The target is a barstar (barnase inhibitor) domain-containing protein from Winkia, and the sequence here may be just one domain of it. Its binding site is mostly helical, with hydrophobic side chains set among many acidic ones.

Target sequence: MDIISRQFFPHLEGRVVENIWPYLTGEYQKIVNFDASVGEFWDAMGSALEGASVAGYRVPEELLKAVEEECDDLSYAPDSIDRWIATRFLDKIRAFDDVPASVS

Starting minibinder, 93 residues: SEEDKRVYRHIKIRIVAFIYFAVDNLGDNFEKLRKEFDRIKRIFKGLAKYDPSIQEEEDKLVDKADRANDVEEMVDILRRLAEALEEDIKNME

Structure prediction before any mutation:
């Protein structure tokens, strides 16, 4: 399954979704594509981050820091939905160890 | 398909979460609440194209929220919408 509307994703959202995409279940891939289909690319990134948290996938730290930095650059308030979408799974993702060598 | 039903259920659960977050955190700021409702509406209208379990009541509540004139009215309508969606979610388990 391909990422729908990939060419319309902003740079960060696109990088995050592409990184997580191979580790998403088919269900989460459809959720990300649904969000993209309604033009909600920030939400699509949030759904990919949720899917990573469920899969036990440790997203590269540089991407997690970029997400937090983007929230600050876009001046999202601490209590905004946009910041919540981006950050609510980051602690769980950061708690994952590197993938064990035997994990496919 | 069963996977599609799980996808639709997941999106409904997220709409409910967005509603409660907006009501709890923006319930005194109509302009901000209106903006977040517009996101909820886009997601809901997109879902309604595919999910046959969307009820006429839910569509009407979204239309009512779209026409709301103040924060108190919009909060009331959004709470009713969340309750209706929660009932749908129970029936999709």

Every structure and binding outcome here is computed, not measured. Mutations are always in the binder, and residues belong to the binder unless called the target's.

What happens with Val7Tyr/Phe21Gln? In the binder's first helix, Val7 rests against target Glu27, Lys30 and Ile31, while Phe21 covers target Asp79, Ser80, Ile81 and Trp84. By the model, this design is far less likely to bind than the start. Tyr7 trades target Glu27 for Phe34, and Gln21 keeps only target Ile81 and Trp84. Extra bulk at 7 or a polar group on hydrophobic surface could be responsible.

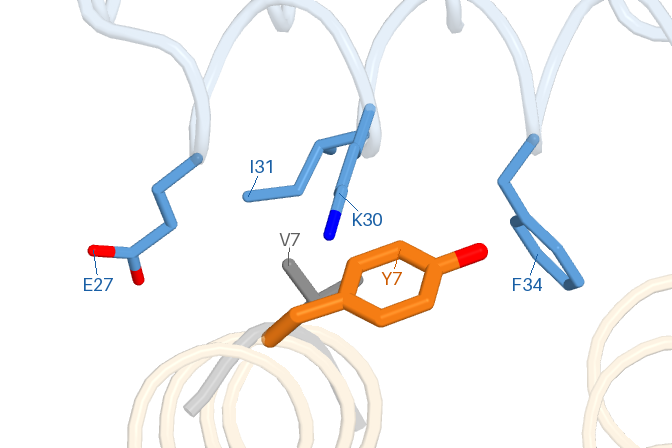
Val7Tyr, with the old side chain gray, the new one orange, and target Glu27, Lys30, Ile31 and Phe34 blue. Only one of the repeated predictions is pictured each time, with dashes for its possible hydrogen bonds; the text goes by what most predictions agree on, which may be fewer bonds.

How about Arg39Trp/Gly46Pro, in the second helix? Arg39 forms salt bridges with target Asp43 and Asp82, and Gly46 grazes target Phe34 and Val38. Binding becomes much less likely in the model. Trp39 makes broad contact but no salt bridges, Pro46 meets target Val38, and Ile43 and Leu47 both leave target Phe34. Proline may be distorting the helix.

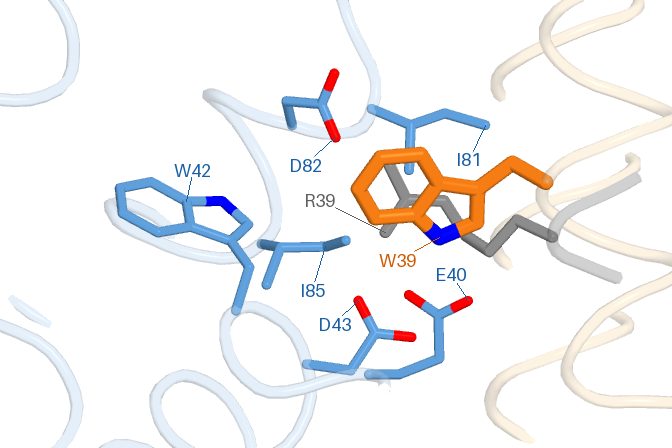
Arg39Trp beside target Trp42, Asp43, Asp82 and Ile85.

What would you expect of Arg6Pro/Ile43Leu? Arg6 pairs with target Glu27, and Ile43 leans on target Phe34. The model finds this design more likely to bind, so it becomes the running best. Pro6 hardly reaches target Glu27, and Leu43 lies against target Glu40. Leucine suits helices, and proline is better tolerated near their start, but the contacts do not explain the gain.

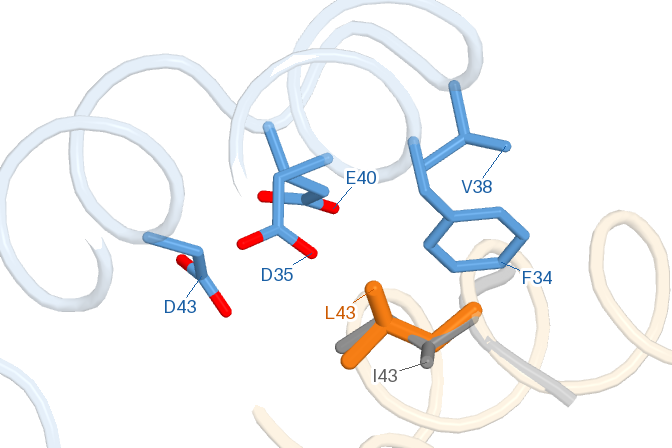
Ile43Leu near target Phe34, Val38 and Glu40.

Where does Glu36Tyr/Arg39Asn take that design? Glu36 touches target Ile81, near the like charge of target Asp82, and Arg39 bridges target Asp43 and Asp82. The result is predicted to be less likely to bind. Tyr36 stays on target Ile81, while Asn39 hydrogen-bonds to target Glu40 and Asp43. A short, neutral side chain probably replaces arginine's reach and charge poorly.

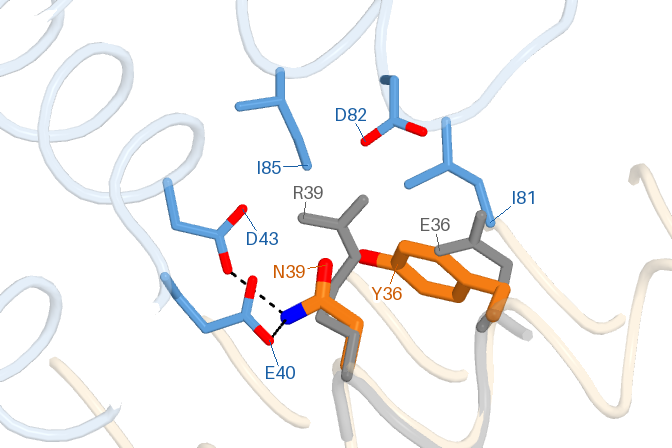
Glu36Tyr/Arg39Asn with target Glu40, Asp43, Ile81 and Asp82.

And Ala17Ser/Leu43Glu? Ala17 sits against target Trp84, and Leu43 against target Glu40. The modelled likelihood of binding falls sharply. Ser17 only brushes target Trp84, which Phe18 also loses, and Glu43 lands near target Asp35 and Asp43. Charge repulsion is a likely cause, though looser packing may contribute.

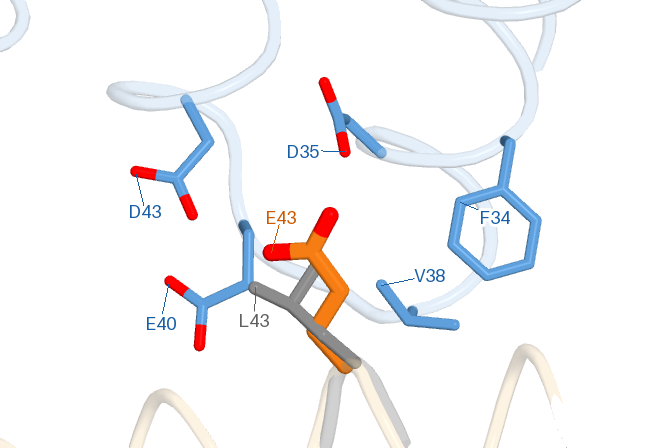
Leu43Glu near target Asp35, Glu40 and Asp43.

What does Arg14Glu/Leu47Phe do? Arg14 has a salt bridge to target Asp35 and a hydrogen bond to target Ser47, and Leu47 contacts target Phe34. This design is far less likely to bind, by the model. Phe47 keeps its partner, but Glu14 loses both interactions and sits near target Glu50, which points to the charge reversal.

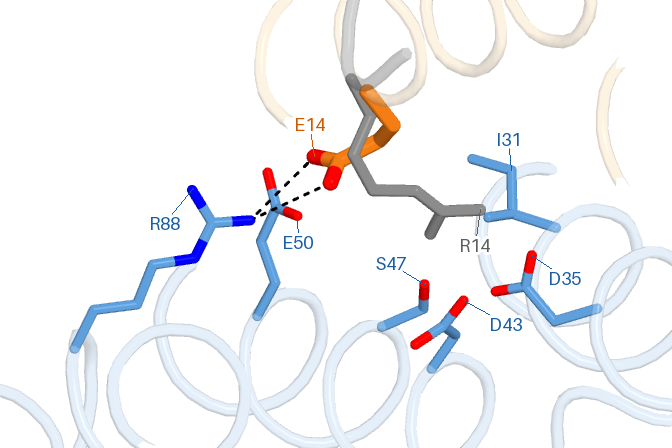
Arg14Glu among target Asp35, Ser47 and Glu50.

What if the mutations are Arg14Leu/Leu81Ile? Arg14 again starts on target Asp35 and Ser47, while Leu81, in the fourth helix, has no lasting target contact. The model rates binding less likely than for the running best. Leu14 skims target Ser47 and Arg88, and binder Ile81 stays clear of the interface. The milder setback suggests that losing arginine's interactions costs something and adding repulsion costs more.

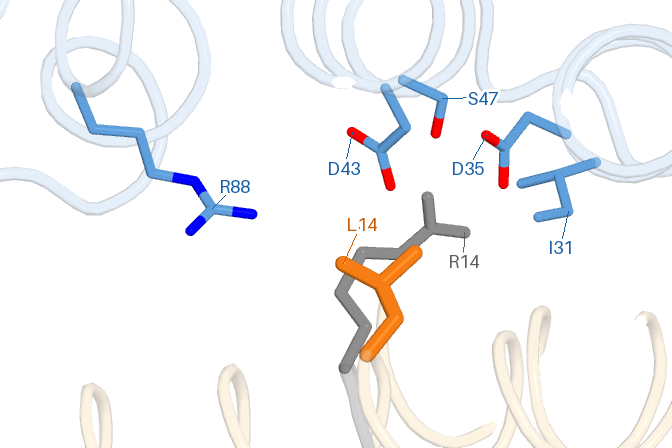
Arg14Leu with target Asp35, Ser47 and Arg88.

How does Pro6His/Ile11Asn fare? Pro6 scarcely meets target Glu27, and Ile11 rests on target Phe34. It comes out much less likely to bind in the model. His6 gains contact with target Glu27 and Asn11 remains on target Phe34, but Phe21 loses target Trp84. An amide is plausibly a poor substitute for isoleucine against an aromatic ring.

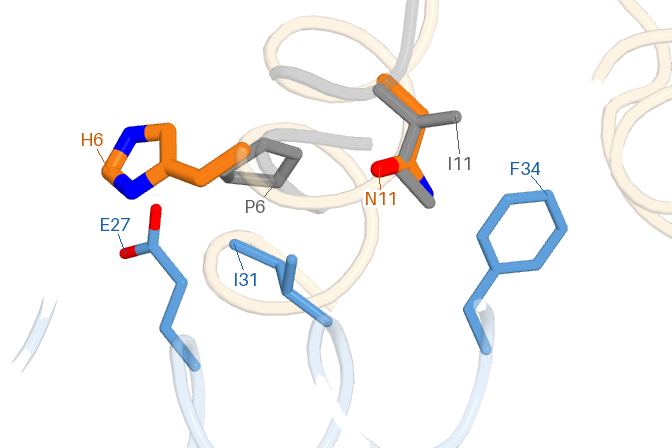
Pro6His/Ile11Asn beside target Glu27, Ile31 and Phe34.

What follows from Phe21Ile/Arg39Lys? Phe21 spans target Asp79, Ser80, Ile81 and Trp84, and Arg39 pairs with target Asp43 and Asp82. By the model, binding is more likely, and both mutations join the running best. Ile21 holds target Ile81 and Trp84, while Lys39 keeps both salt bridges and adds one to target Glu40. Elsewhere, His10 hydrogen-bonds to target Glu50, and Asn25 to the backbone of target Asp79. Lysine may fit the acidic cluster better, and isoleucine may leave room for Asn25, but their effects cannot be separated.

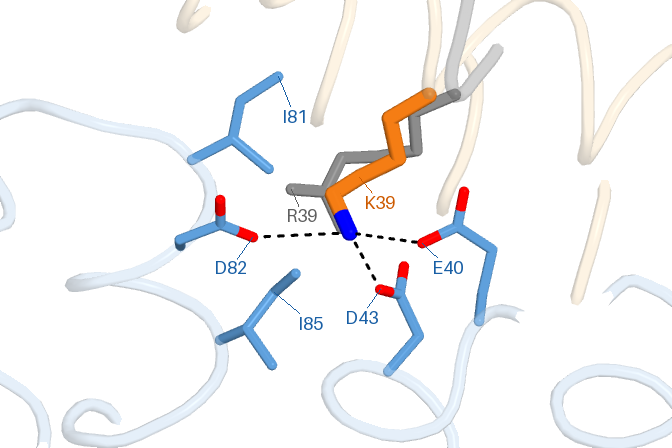
Arg39Lys among target Glu40, Asp43 and Asp82.

Now what about Ile11Val/Phe18Asn? Ile11 touches target Phe34, and Phe18 nestles against target Ile81, Trp84 and Ile85. The predicted chance of binding drops steeply. Val11 keeps its contact, but Asn18 hardly reaches the target, and Lys39 loses its bridge to target Glu40. Uncovering the hydrophobic patch is a plausible cause.

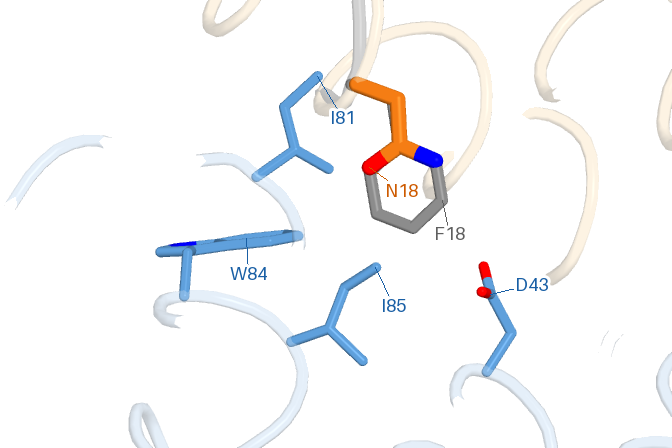
Phe18Asn facing target Ile81, Trp84 and Ile85.

How does the model respond to Glu36Asp/Lys39Tyr? Glu36 lies on target Ile81, and Lys39 bridges target Glu40, Asp43 and Asp82. It judges binding about as likely, so the running best stands. Asp36 keeps target Ile81, and Tyr39 hydrogen-bonds to target Asp43 while lying across target Ile81, Asp82 and Ile85. These contacts, with a new salt bridge from Arg14 to target Asp43, may offset the lost charge.

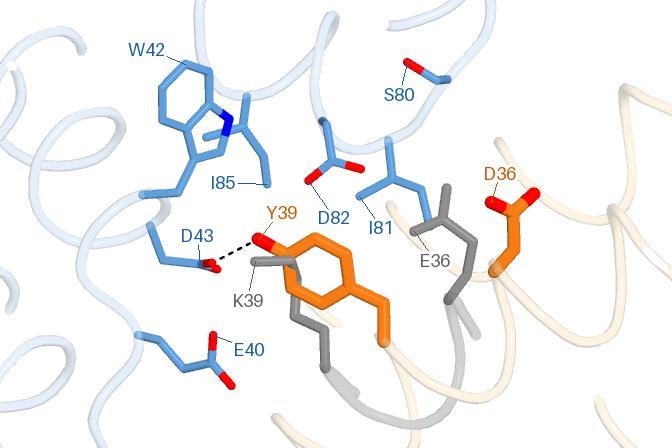
Glu36Asp/Lys39Tyr with target Asp43, Ile81, Asp82 and Ile85.

What comes of Phe18Glu/Leu43Trp? Phe18 covers target Ile81, Trp84 and Ile85, and Leu43 meets target Glu40. The design is computed to be far less likely to bind. Trp43 spreads over target Phe34, Val38, Glu40 and Asp43, but Glu18 retains only target Ile81 and approaches target Asp43. Repulsion and lost packing at 18 may outweigh the new contacts, or the tryptophan may itself crowd the site.

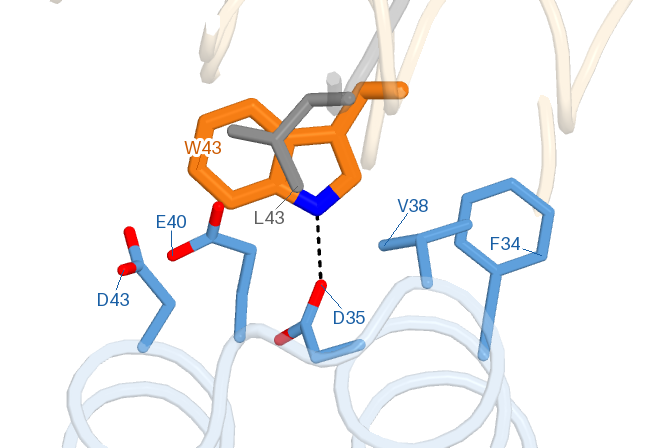
Leu43Trp beside target Phe34, Asp35, Val38, Glu40 and Asp43.

And with Glu3Lys/Phe18Gln? Glu3 just grazes target Lys30, while Phe18 occupies its hydrophobic patch. The modelled likelihood of binding is about unchanged, and neither mutation is kept. Lys3 makes no stable contact, and Gln18 touches target Ile81 and hydrogen-bonds to target Asp43. Longer than asparagine and lacking glutamate's charge, glutamine may recover through that bond what it loses in packing.

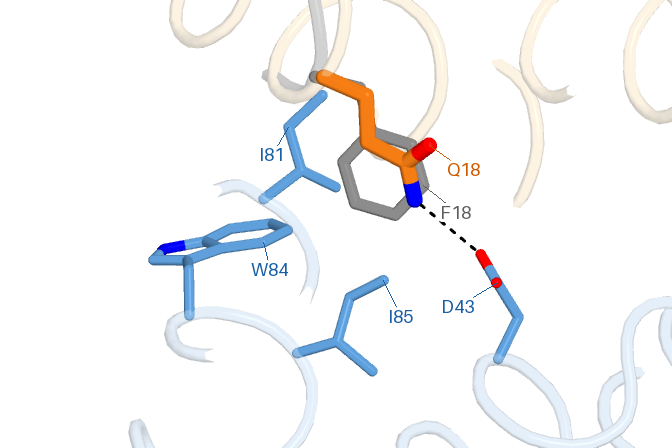
Phe18Gln near target Asp43, Ile81 and Trp84.

Which way does His10Phe/Phe18Val go? His10 lies on target Tyr28 and Ile31 and hydrogen-bonds to target Glu50, while Phe18 contacts target Ile81, Trp84 and Ile85. Binding is much less likely, by the model. Phe10 preserves the packing but cannot make the hydrogen bond, and Val18 reaches only target Ile81. Either loss could matter.

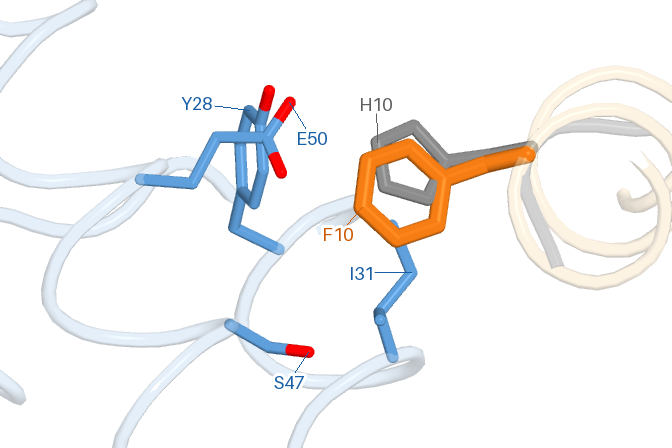
His10Phe with target Tyr28, Ile31 and Glu50.

What do you make of Pro6Leu/Ile21Ala? Pro6 brushes target Glu27, and Ile21 sits on target Ile81 and Trp84. The model considers this design less likely to bind. Leu6 remains marginal, Ala21 loses target Trp84, and His10 loses its bond to target Glu50. Alanine is probably too small to span the patch.

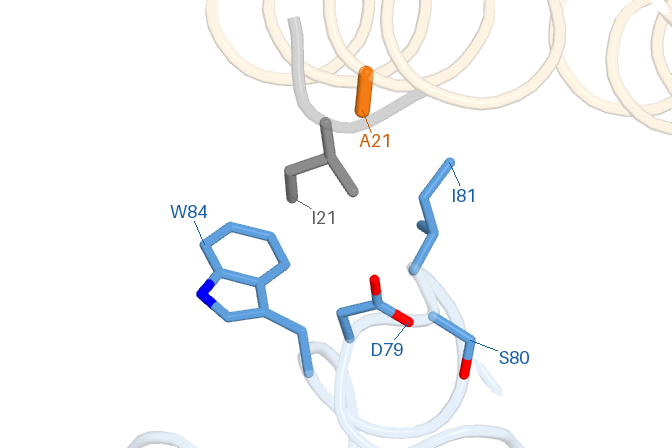
Ile21Ala facing target Ile81 and Trp84.

How about Phe18Ile/Glu36Lys? Phe18 rests on target Ile81, Trp84 and Ile85, and Glu36 touches target Ile81 beside target Asp82. By the model, binding is about as likely as before, and the running best stays. Ile18 keeps only target Ile81, while Lys36 pairs with target Asp82 and Arg14 with target Asp43. Better charge matching may balance reduced packing.

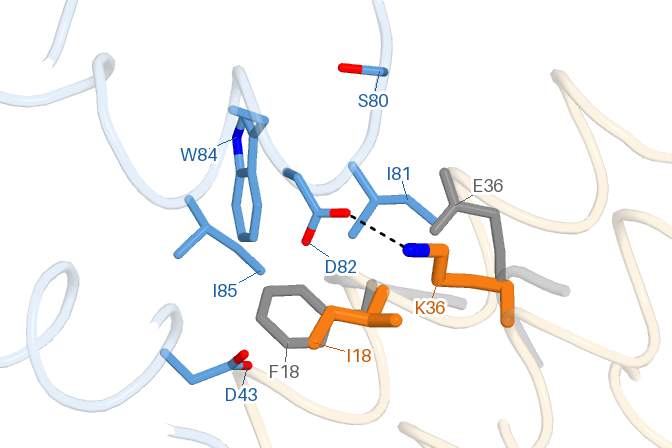
Phe18Ile/Glu36Lys among target Asp43, Ile81, Asp82 and Trp84.

What is the effect of Ala17Asn/Phe18Tyr? Both original residues touch target Trp84, and Phe18 also meets target Ile81 and Ile85. The model sees no real change in the likelihood of binding, so the pair is not carried forward. Those contacts all survive, and Tyr18 adds a hydrogen bond to target Asp43, which perhaps only repays the cost of taking its hydroxyl out of water.

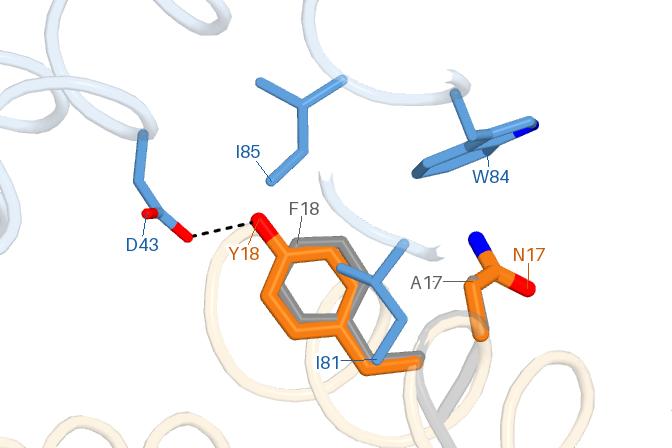
Ala17Asn/Phe18Tyr with target Asp43, Ile81, Trp84 and Ile85.

The best design overall carries Arg6Pro/Phe21Ile/Arg39Lys/Ile43Leu. By the model, it is more likely to bind than the start, and its interface is predicted with confidence.

Final sequence: SEEDKPVYRHIKIRIVAFIYIAVDNLGDNFEKLRKEFDKIKRLFKGLAKYDPSIQEEEDKLVDKADRANDVEEMVDILRRLAEALEEDIKNME

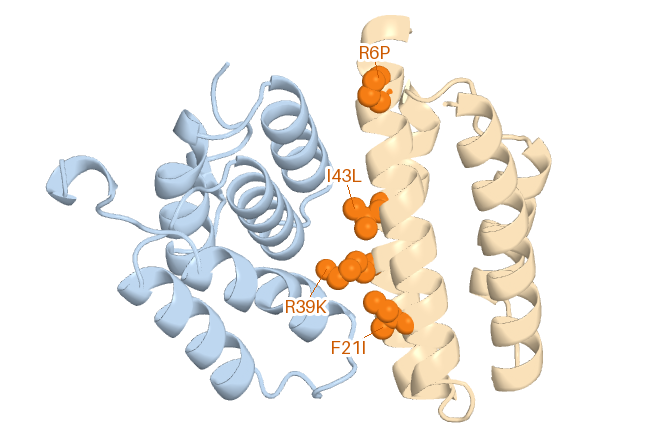
The final complex, with the target pale blue, the binder pale orange and the side chains that differ from the start as orange spheres.

So what does this target want from a binder? Because mutations came in pairs, preferences at single positions are inferences. The predictions favor hydrophobic cover in two places: Ile11 and Leu47 on target Phe34, and Ala17, Phe18 and Ile21 over the patch of target Ile81, Trp84 and Ile85. An aromatic ring covers that patch most fully from position 18, though designs with glutamine or isoleucine there hold level.

Around these patches, the predictions favor positive charges and hydrogen-bond donors: Arg14 for target Asp35, Lys39 for target Glu40, Asp43 and Asp82, and His10 for target Glu50. Tyrosine also appears tolerable at 39, and leucine suits 43. They weigh against acidic side chains at 14, 18 and 43, asparagine or valine at 18, asparagine at 11, alanine or glutamine at 21, and proline within the second helix.